# Recognition of ribosomal protein uL22 by an antibody Fv

The target was the bacterial large ribosomal subunit protein uL22: MQAKAVLRHTPTSPRKMRIVAGLIRGKQVDQAKAILMNSTKAASRNVMQTLKSAVANYSQKNPDTRAGDNDLFIKEIFVDEGPTIKRMLPAPMGRAYRIRKRSNHLTIIVDTVNPVS

The starting Fv, numbered sequentially along each chain, was: VH: DVQLQESGPSLVKPSQTLSLTCSVTGDSVTRSTWSWIRKFPGNRLEYMGYVKSNGKTNYNPSLKSRISITRDTSKNQYYLDLNSVTTEDTATYYCANTSTFYWGQGTLVTVSA VL: DIVLTQSPATLSVTPGNSVSLSCRASQSILIVLHWYQQKSHESPRLLIKAASTLQSGIPSRFSGSGSGTDFTLSINSVETEDFGMYFCQQTYNDPVTFGGGTKLEIK

In silico complex, binder last:
């Protein structure tokens, strides 16, 4: 039975997260972890945490399967746009500047390479 | 160290039920997913179905009305029952563990009058 | 059902030469494709899991590649013990299906 993990409200643009997500789409979990550990991109830590959560959720759903990282693959990975927070910061000339803080929601779905359980 | 051993009749008459036993050692039939696979003359393989750790089954649709896979946890065995066999069911039948991809040695079952 | 088409059906090779066996899926199965060897009077033996993962105890002359619909099993410098049947299997979707096999035989 496949398992999902969602990381909500990540303070990284969806574009930057999608670049990292693309590196591991469709790969075995052990390969994906190696890619993320060698990546210098800032979002890789969040993707790694979400991947570990998806793997842990798989073990909870399938307690008798004893699947390891080489038994699981990334079936789906995608990034949705999260809330954008608009803030006003003071400026030296008394007029506030508007800033936008983008966020995203990362979803990772893992499943076994063994026959469907 | 999981070992699987098929047993049962080598000859079955048409219209009867083919019944096979897989004896498992080195793991419990309540753990993991356990399957039946057959190999026809001519080397064509067919995945027949499996029983999950929770006891639920999944059958190949081509066999759905004829197949039953059950288990006996006290004997650490699982079973294949294939109803209403014909000569086209002549094959070597294997039991297999889906987590380790290990197969038993296989047993030839011939269906003939 | 996902159909796996193996080619060629028979492959004759002189020991020492290298070969490649093909398995093509009727739809994408990502990397969820496995390779087995079956010698005469033996059970199938898993060689490669998930397209490319060489199993413990399998000689390094075996390798697998591919994703999506096209997959290849390669054997570098074939040895006499390598002759037999080779099957691909997908476990991406139910029902689990196998390819028709490739017979590797001595030339």
């Amino acid at each position: 039975m496949q398992a999902k993990a969602v990381l909500r409200h990540t303070p990284t643009s969806p574009r930057k997260m999608r670049i990292v997500a693309g590196l591991i789409r469709g790969k075995q979990v052990d390969q994906a972890k190696a890619i993320l550990m060698n990546s210098t991109k800032a979002a890789s830590r969040n993707v790694m945490q979400t991947l570990k959560s998806a793997v842990a959720n798989y073990s909870q759903k399938n307690p008798d399967t004893r699947a390891g990282d080489n038994d699981l693959f990334i079936k789906e990975i995608f990034v949705d746009e999260g809330p954008t927070i608009k803030r006003m910061l003071p400026a030296p000339m008394g007029r506030a500047y508007r800033i936008r803080k983008r966020s995203n929601h990362l979803t990772i779905i893992v499943d076994t390479v063994n026959p469907v359980s | 160290d999981v070992q699987l051993q098929e047993s049962g009749p080598s000859l079955v008459k048409p219209s009867q039920t083919l019944s096979l036993t897989c004896s498992v050692t080195g793991d419990s039939v309540t753990r993991s997913t356990w399957s039946w696979i057959r190999k026809f003359p001519g080397n064509r393989l067919e995945y027949m179905g499996y029983v999950k750790s929770n006891g639920k089954t999944n059958y190949n649709p081509s066999l759905k009305s004829r197949i039953s896979i059950t288990r006996d946890t006290s004997k650490n065995q699982y079973y294949l029952d294939l109803n209403s066999v014909t000569t086209e069911d002549t094959a070597t039948y294997y039991c297999a563990n889906t987590s380790t991809f290990y197969w038993g040695q296989g047993t030839l079952v011939t269906v003939s009058a | 059902d996902i159909v796996l088409t193996q080619s060629p059906a028979t492959l004759s090779v002189t020991p020492g030469n290298s070969v490649s066996l093909s398995c093509r899926a009727s739809q994408s199965i990502l990397i969820v494709l496995h390779w087995y060897q079956q010698k005469s009077h033996e059970s199938p033996r898993l060689l490669i899991k998930a397209a490319s993962t060489l199993q413990s105890g399998i000689p390094s002359r075996f390798s697998g590649s591919g994703s999506g619909t096209d997959f290849t099993l390669s054997i570098n410098s074939v040895e006499t013990e390598d002759f037999g049947m080779y099957f691909c299997q997908q476990t991406y979707n139910d029902p689990v299906t196998f390819g028709g096999g490739t017979k590797l035989e001595i030339k």

All structures and outcomes described here were predicted by a model, and none was measured in an experiment.

## CDR-H1, CDR-H2 and CDR-L2

The mutant VH Ser32Thr/Lys52Tyr scored far below the starting design, which served as the first reference. VH Ser32 had only grazed target Asp64, and VH Lys52 the target's terminal Ser117. The mutant could not be placed reliably on the target. A branched threonine or a bulky aromatic ring may have disturbed the VH loops, but the two effects could not be separated.

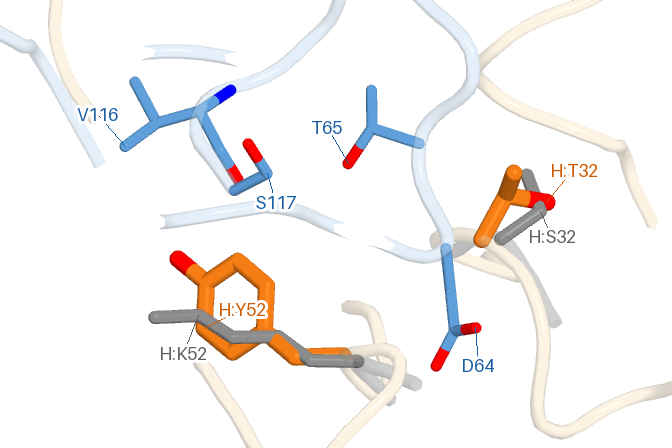
VH Ser32Thr/Lys52Tyr is laid onto the earlier design's pose near target Asp64, Thr65, Val116 and Ser117, with old side chains gray, new ones orange and target residues blue. Throughout, dashed lines are the polar contacts of just the one model drawn; the description keeps to bonds found in a majority of the models.

VH Ser32Asn with VL Ser52Thr scored level with the reference and was not kept. The asparagine brushed target Thr65 as well as Asp64, while the threonine, like the serine before it, only skimmed target Gln31. Both positions lay at the rim, where these modest polar exchanges apparently mattered little.

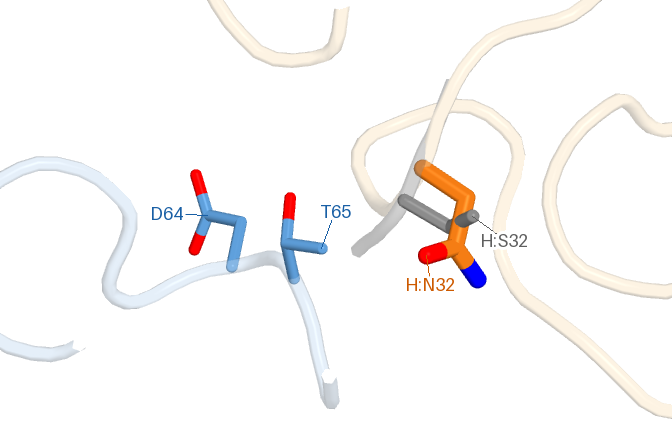
VH Ser32Asn is shown with target Asp64 and Thr65.

Combining VH Tyr50Ile with VL Thr53Ser gave a mutant that scored above the reference and replaced it. Both mutated sites actually lost contact. VH Tyr50 had rested against target Val116, which the isoleucine hardly reached, and VL Ser53 lacked the threonine's hydrogen bond to target Gln28.

The gains came elsewhere. VL Ile31 met target Gly26, VL Lys49 formed a hydrogen bond to the backbone of target Asn70, and VL Ser52 formed one to target Gln31. Smaller side chains may have let the Fv settle differently, though neither mutation could be credited alone.

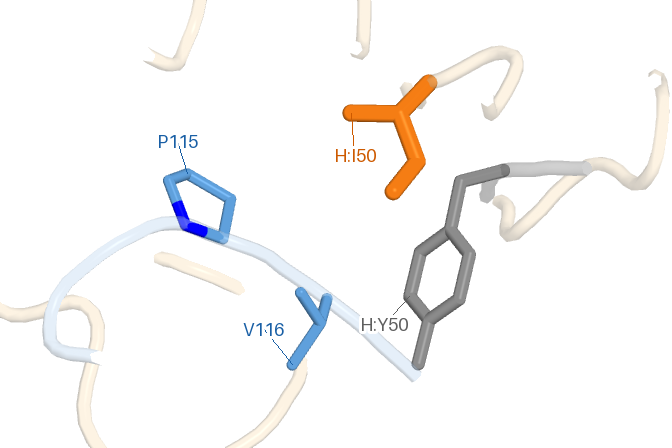
VH Tyr50Ile is shown with target Pro115 and Val116.

## Around the target's C-terminal tail

VL Thr91Arg scored far below the reference. This CDR-L3 threonine had hydrogen-bonded to the backbone of target Val113 and lain against Pro115, both in the C-terminal tail. With arginine, no dependable pose emerged. Because the mutation stood alone, the loss belonged to this position, probably because a long, charged side chain could not fit so close to the tail.

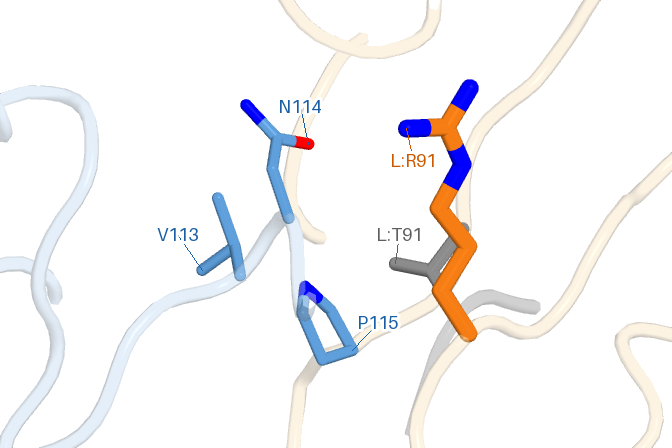
VL Thr91Arg is shown with target Val113, Asn114 and Pro115.

The score also fell far below the reference for VL Ala50Ser/Thr91Tyr. VL Ala50 had sat against target Gln28, and VL Thr91 against the tail, but the mutant's placement was too uncertain to assign new contacts. Crowding by the tyrosine would agree with the arginine result, although the serine may have contributed.

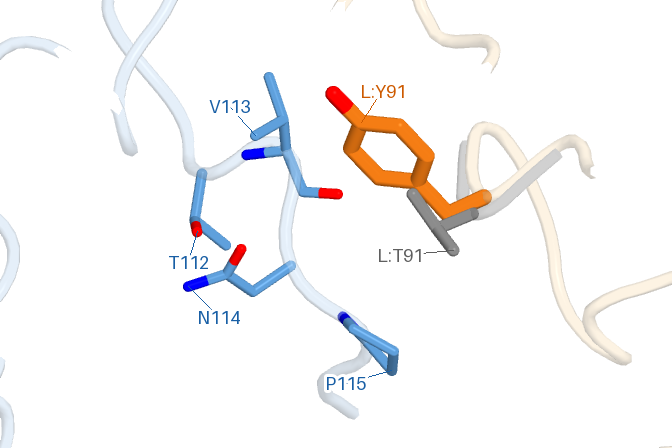
VL Thr91Tyr is laid onto the earlier design's pose beside target Thr112, Val113, Asn114 and Pro115.

VH Thr33Met left the score about unchanged, and the reference stood. The CDR-H1 threonine had made no lasting contact, whereas the longer methionine reached target Val116. Meanwhile VL Ile31 lost its contacts with target Gly26, Lys27 and Gln28, so a nonpolar gain on one side may have been offset on the other.

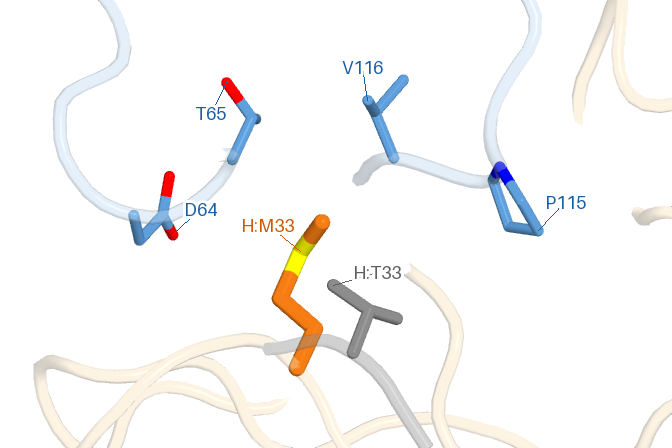
VH Thr33Met is shown with target Asp64, Thr65, Pro115 and Val116.

## CDR-L1, CDR-L3 and CDR-H3

The single mutant VL Leu30Phe scored above the reference and took its place. Leucine and phenylalanine both lay against Phe73 and Lys75 on a target strand, but the broader ring plausibly made a better partner for an aromatic neighbor and the hydrocarbon stem of a lysine. VL Tyr92 also gained a hydrogen bond to target Lys75. The improvement came even though VL Ile31 left target Gly26 and Gln28 and VL Ser52 lost its bond to target Gln31, suggesting that those contacts were dispensable.

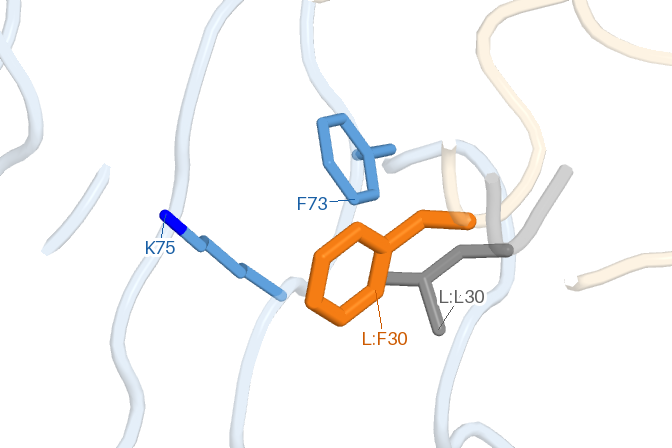
VL Leu30Phe is shown with target Phe73 and Lys75.

With VL Ser53Leu/Thr91Phe, the design scored far below the reference. VL Ser53 had been only marginally in touch with target Gln28, while VL Thr91 still engaged the Val113 backbone and Pro115 of the target. No credible arrangement was found for the mutant. A large residue at VL position 91 was again the likelier cause, but the leucine was not tested separately.

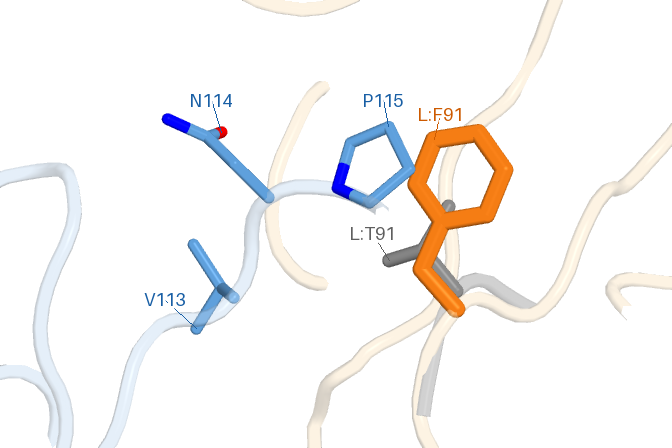
VL Thr91Phe is shown with target Val113, Asn114 and Pro115.

VH Thr98Leu scored on a par with the reference and was set aside. Either side chain at this CDR-H3 position leaned on target Pro115. VH Ser99 gained contact with target Asn114 as VH Phe101 lost it, and VH Ser53 gave up its hydrogen bond to the backbone of target Asp64. The extra nonpolar bulk seemed to redistribute contacts without a net benefit.

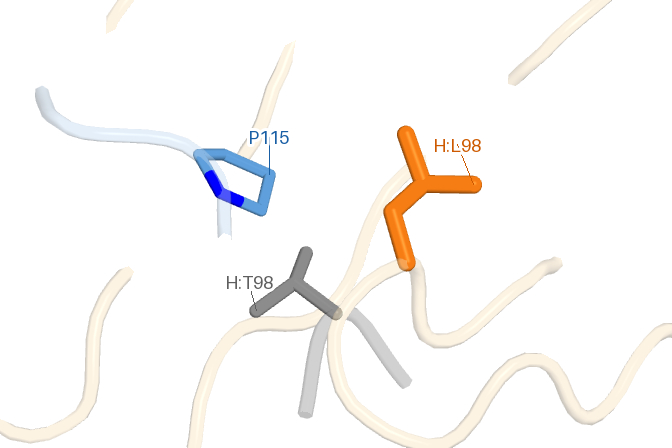
VH Thr98Leu is shown with target Pro115.

VL Thr91Ala/Asp94Thr scored above the reference and was carried forward. The alanine stayed against target Pro115 but could not make the threonine's hydrogen bond to the Val113 backbone, so that bond was evidently not essential. VL Asp94 had brushed target Val116 and Ser117, whereas its replacement made no persistent contact. VH Ile50 now fitted against target Val116.

A smaller residue at VL position 91 may have given the tail room to settle. Removing a negative charge near the target's terminal carboxylate could also have helped, and the paired mutations left the question open.

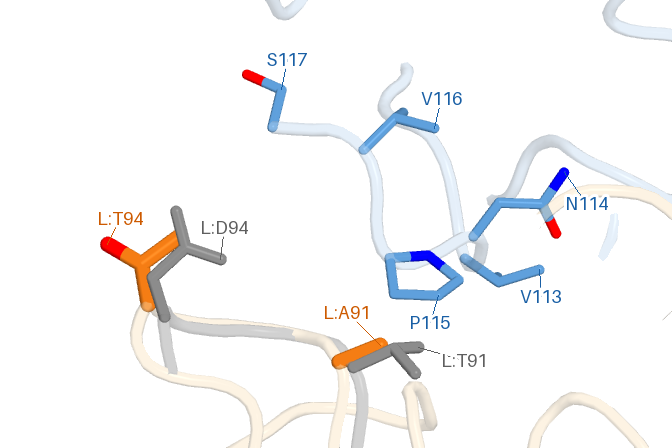
VL Thr91Ala/Asp94Thr is shown with target residues Val113 to Ser117.

## The margins of the site and the VL surface

VH Lys56Arg/Ser99Leu scored neither above nor below the reference to any real extent, and was not retained. VH position 56 stayed clear of the target with either basic residue. VH Ser99 had skimmed target Asn114, while the leucine lay against target Thr65. New hydrogen bonds ran from VH Tyr47 and VL Thr94 to the backbone of target Pro115 and Ser117, respectively. These added contacts did not explain the flat result.

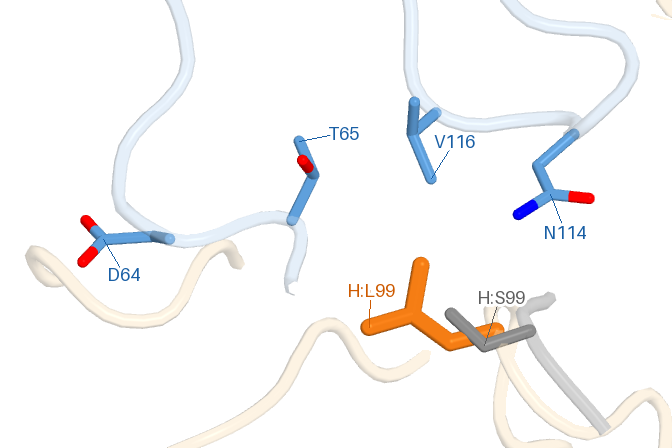
VH Ser99Leu is shown with target Asp64, Thr65, Asn114 and Val116.

For VL Asn93Lys, the score was again much the same, and the reference remained. Neither residue at this CDR-L3 position held any contact with the target, so the added positive charge presumably had no partner.

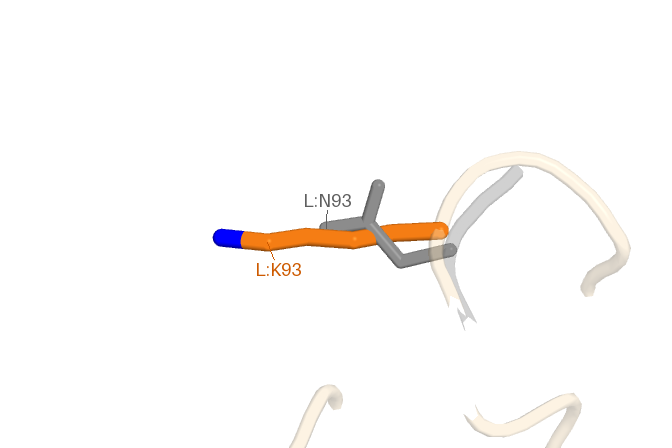
VL Asn93Lys is shown with no target residue close enough to be drawn.

VH Asp27Glu together with VL Lys49Tyr scored below the reference. VH position 27 was away from the target before and after. VL Lys49, although a framework residue, had formed a salt bridge with target Asp71, hydrogen-bonded to the Asn70 backbone and lain against Val113. The uncharged tyrosine kept none of these and only grazed target Gln28 and Asn70.

VH Phe101 also came away from target Asn114 and Pro115, while VH Lys52 gained a hydrogen bond to the backbone of target Ser117. Loss of the lysine's interactions at VL position 49 was the most plausible cause, though it was not isolated.

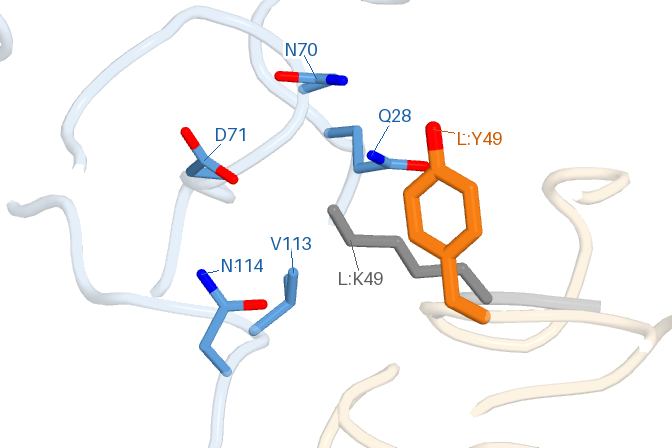
VL Lys49Tyr is shown with target Gln28, Asn70, Asp71, Val113 and Asn114.

The mutant VL Ala50Ser/Ala91Ile scored far below the reference. Locally it looked reasonable: the serine added a hydrogen bond to target Gln28, and the isoleucine touched target Asn114 as well as Pro115. However, the serine lost the alanine's contact with target Val113. VH Thr98 parted from target Pro115, VH Phe101 from Asn114, and VH Ser53 from the Asp64 backbone.

The isoleucine may have wedged the tail away from CDR-H3, in keeping with the other large residues tried there. VL Ala50Ser appeared only alongside such residues, so its own effect remained unknown.

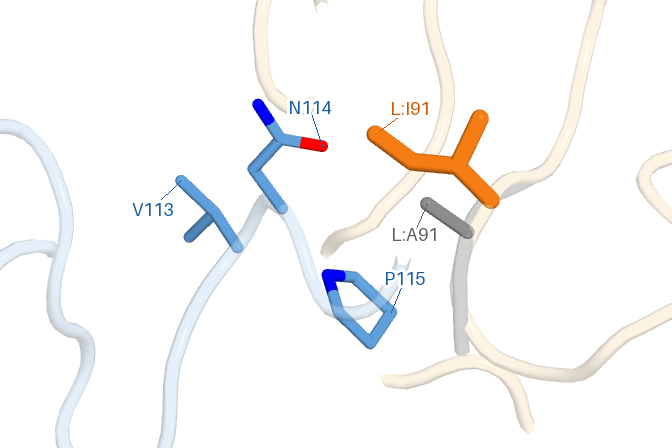
VL Ala91Ile is shown with target Val113, Asn114 and Pro115.

## Facing target Asp64

VH Ser53Leu paired with VL Val96Leu scored below the reference. In CDR-H2, the leucine rested on target Asp64 but could not reproduce the serine's hydrogen bond to its backbone. VL Val96 had lightly touched target Pro115, and its replacement made no stable contact. VH Phe101 lost both target Asn114 and Pro115, although VH Ser99 picked up Asn114. Either a poorer match at Asp64 or a disturbed seat for the tail could have been responsible.

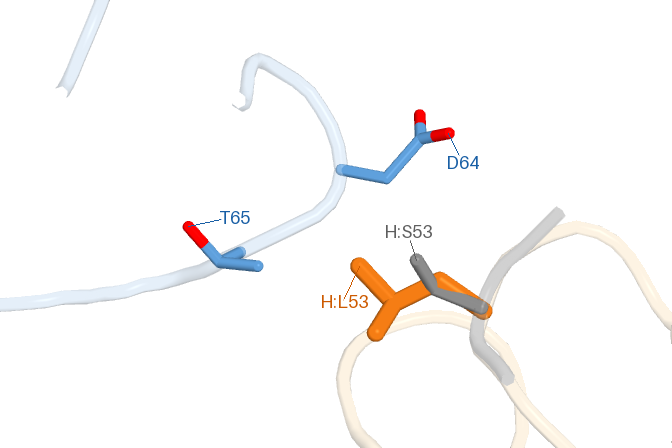
VH Ser53Leu is shown with target Asp64 and Thr65.

On its own, VH Ser53Asp also scored below the reference. The aspartate lost the backbone hydrogen bond and brought a negative charge up against target Asp64. The same bond had disappeared without penalty in VH Thr98Leu, so its loss was probably not the whole explanation. Both replacements for the serine suggested a poor chemical match to the acidic neighbor, one being greasy and the other like-charged.

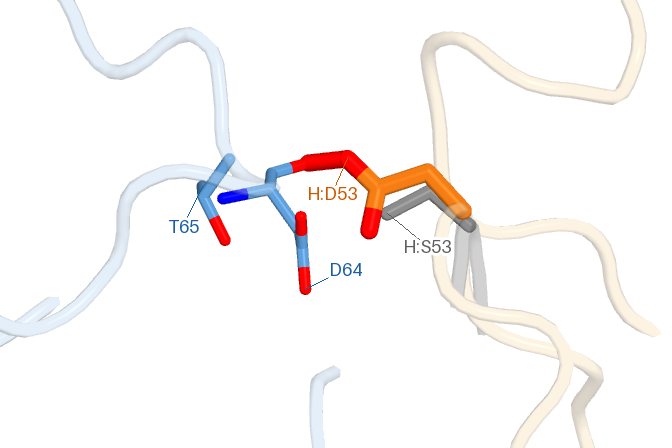
VH Ser53Asp is shown with target Asp64 and Thr65.

## The interface as a whole

The best design carried VH Tyr50Ile and VL Leu30Phe/Thr53Ser/Thr91Ala/Asp94Thr. It scored far above the starting Fv, and its interface was predicted with moderate confidence.

Its sequence was: VH: DVQLQESGPSLVKPSQTLSLTCSVTGDSVTRSTWSWIRKFPGNRLEYMGIVKSNGKTNYNPSLKSRISITRDTSKNQYYLDLNSVTTEDTATYYCANTSTFYWGQGTLVTVSA VL: DIVLTQSPATLSVTPGNSVSLSCRASQSIFIVLHWYQQKSHESPRLLIKAASSLQSGIPSRFSGSGSGTDFTLSINSVETEDFGMYFCQQAYNTPVTFGGGTKLEIK

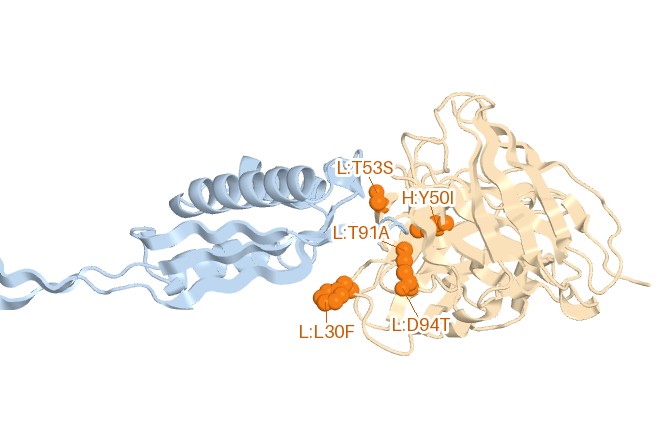
The whole final complex is shown with the target pale blue, the Fv pale orange and the side chains that differ from the start as orange spheres.

The predictions favored a close fit around the target's tail. Target Val113 lay against VL Val32, His34, Lys49 and Ala50, with the histidine hydrogen-bonding to its backbone. Target Pro115 was held by VL Ala91, VH Thr98 and VH Phe101, and target Val116 by VH Ile50. VL position 91 appeared to need a small side chain, since every mutant with arginine, tyrosine, phenylalanine or isoleucine there scored far below its reference.

Beside the tail, the predictions favored an aromatic ring at VL position 30 over target Phe73 and Lys75, supported by VL Ile31 and Val32 on the phenylalanine and VL Tyr92 on the lysine. They also favored keeping the positive charge of VL Lys49 opposite target Asp71, and a small, neutral hydrogen-bonding residue at VH position 53 by target Asp64. The changes to avoid were bulk at VL position 91, negative charge at VH position 53 and, less certainly, loss of VL Lys49 or the pairing of VH Thr32 with Tyr52.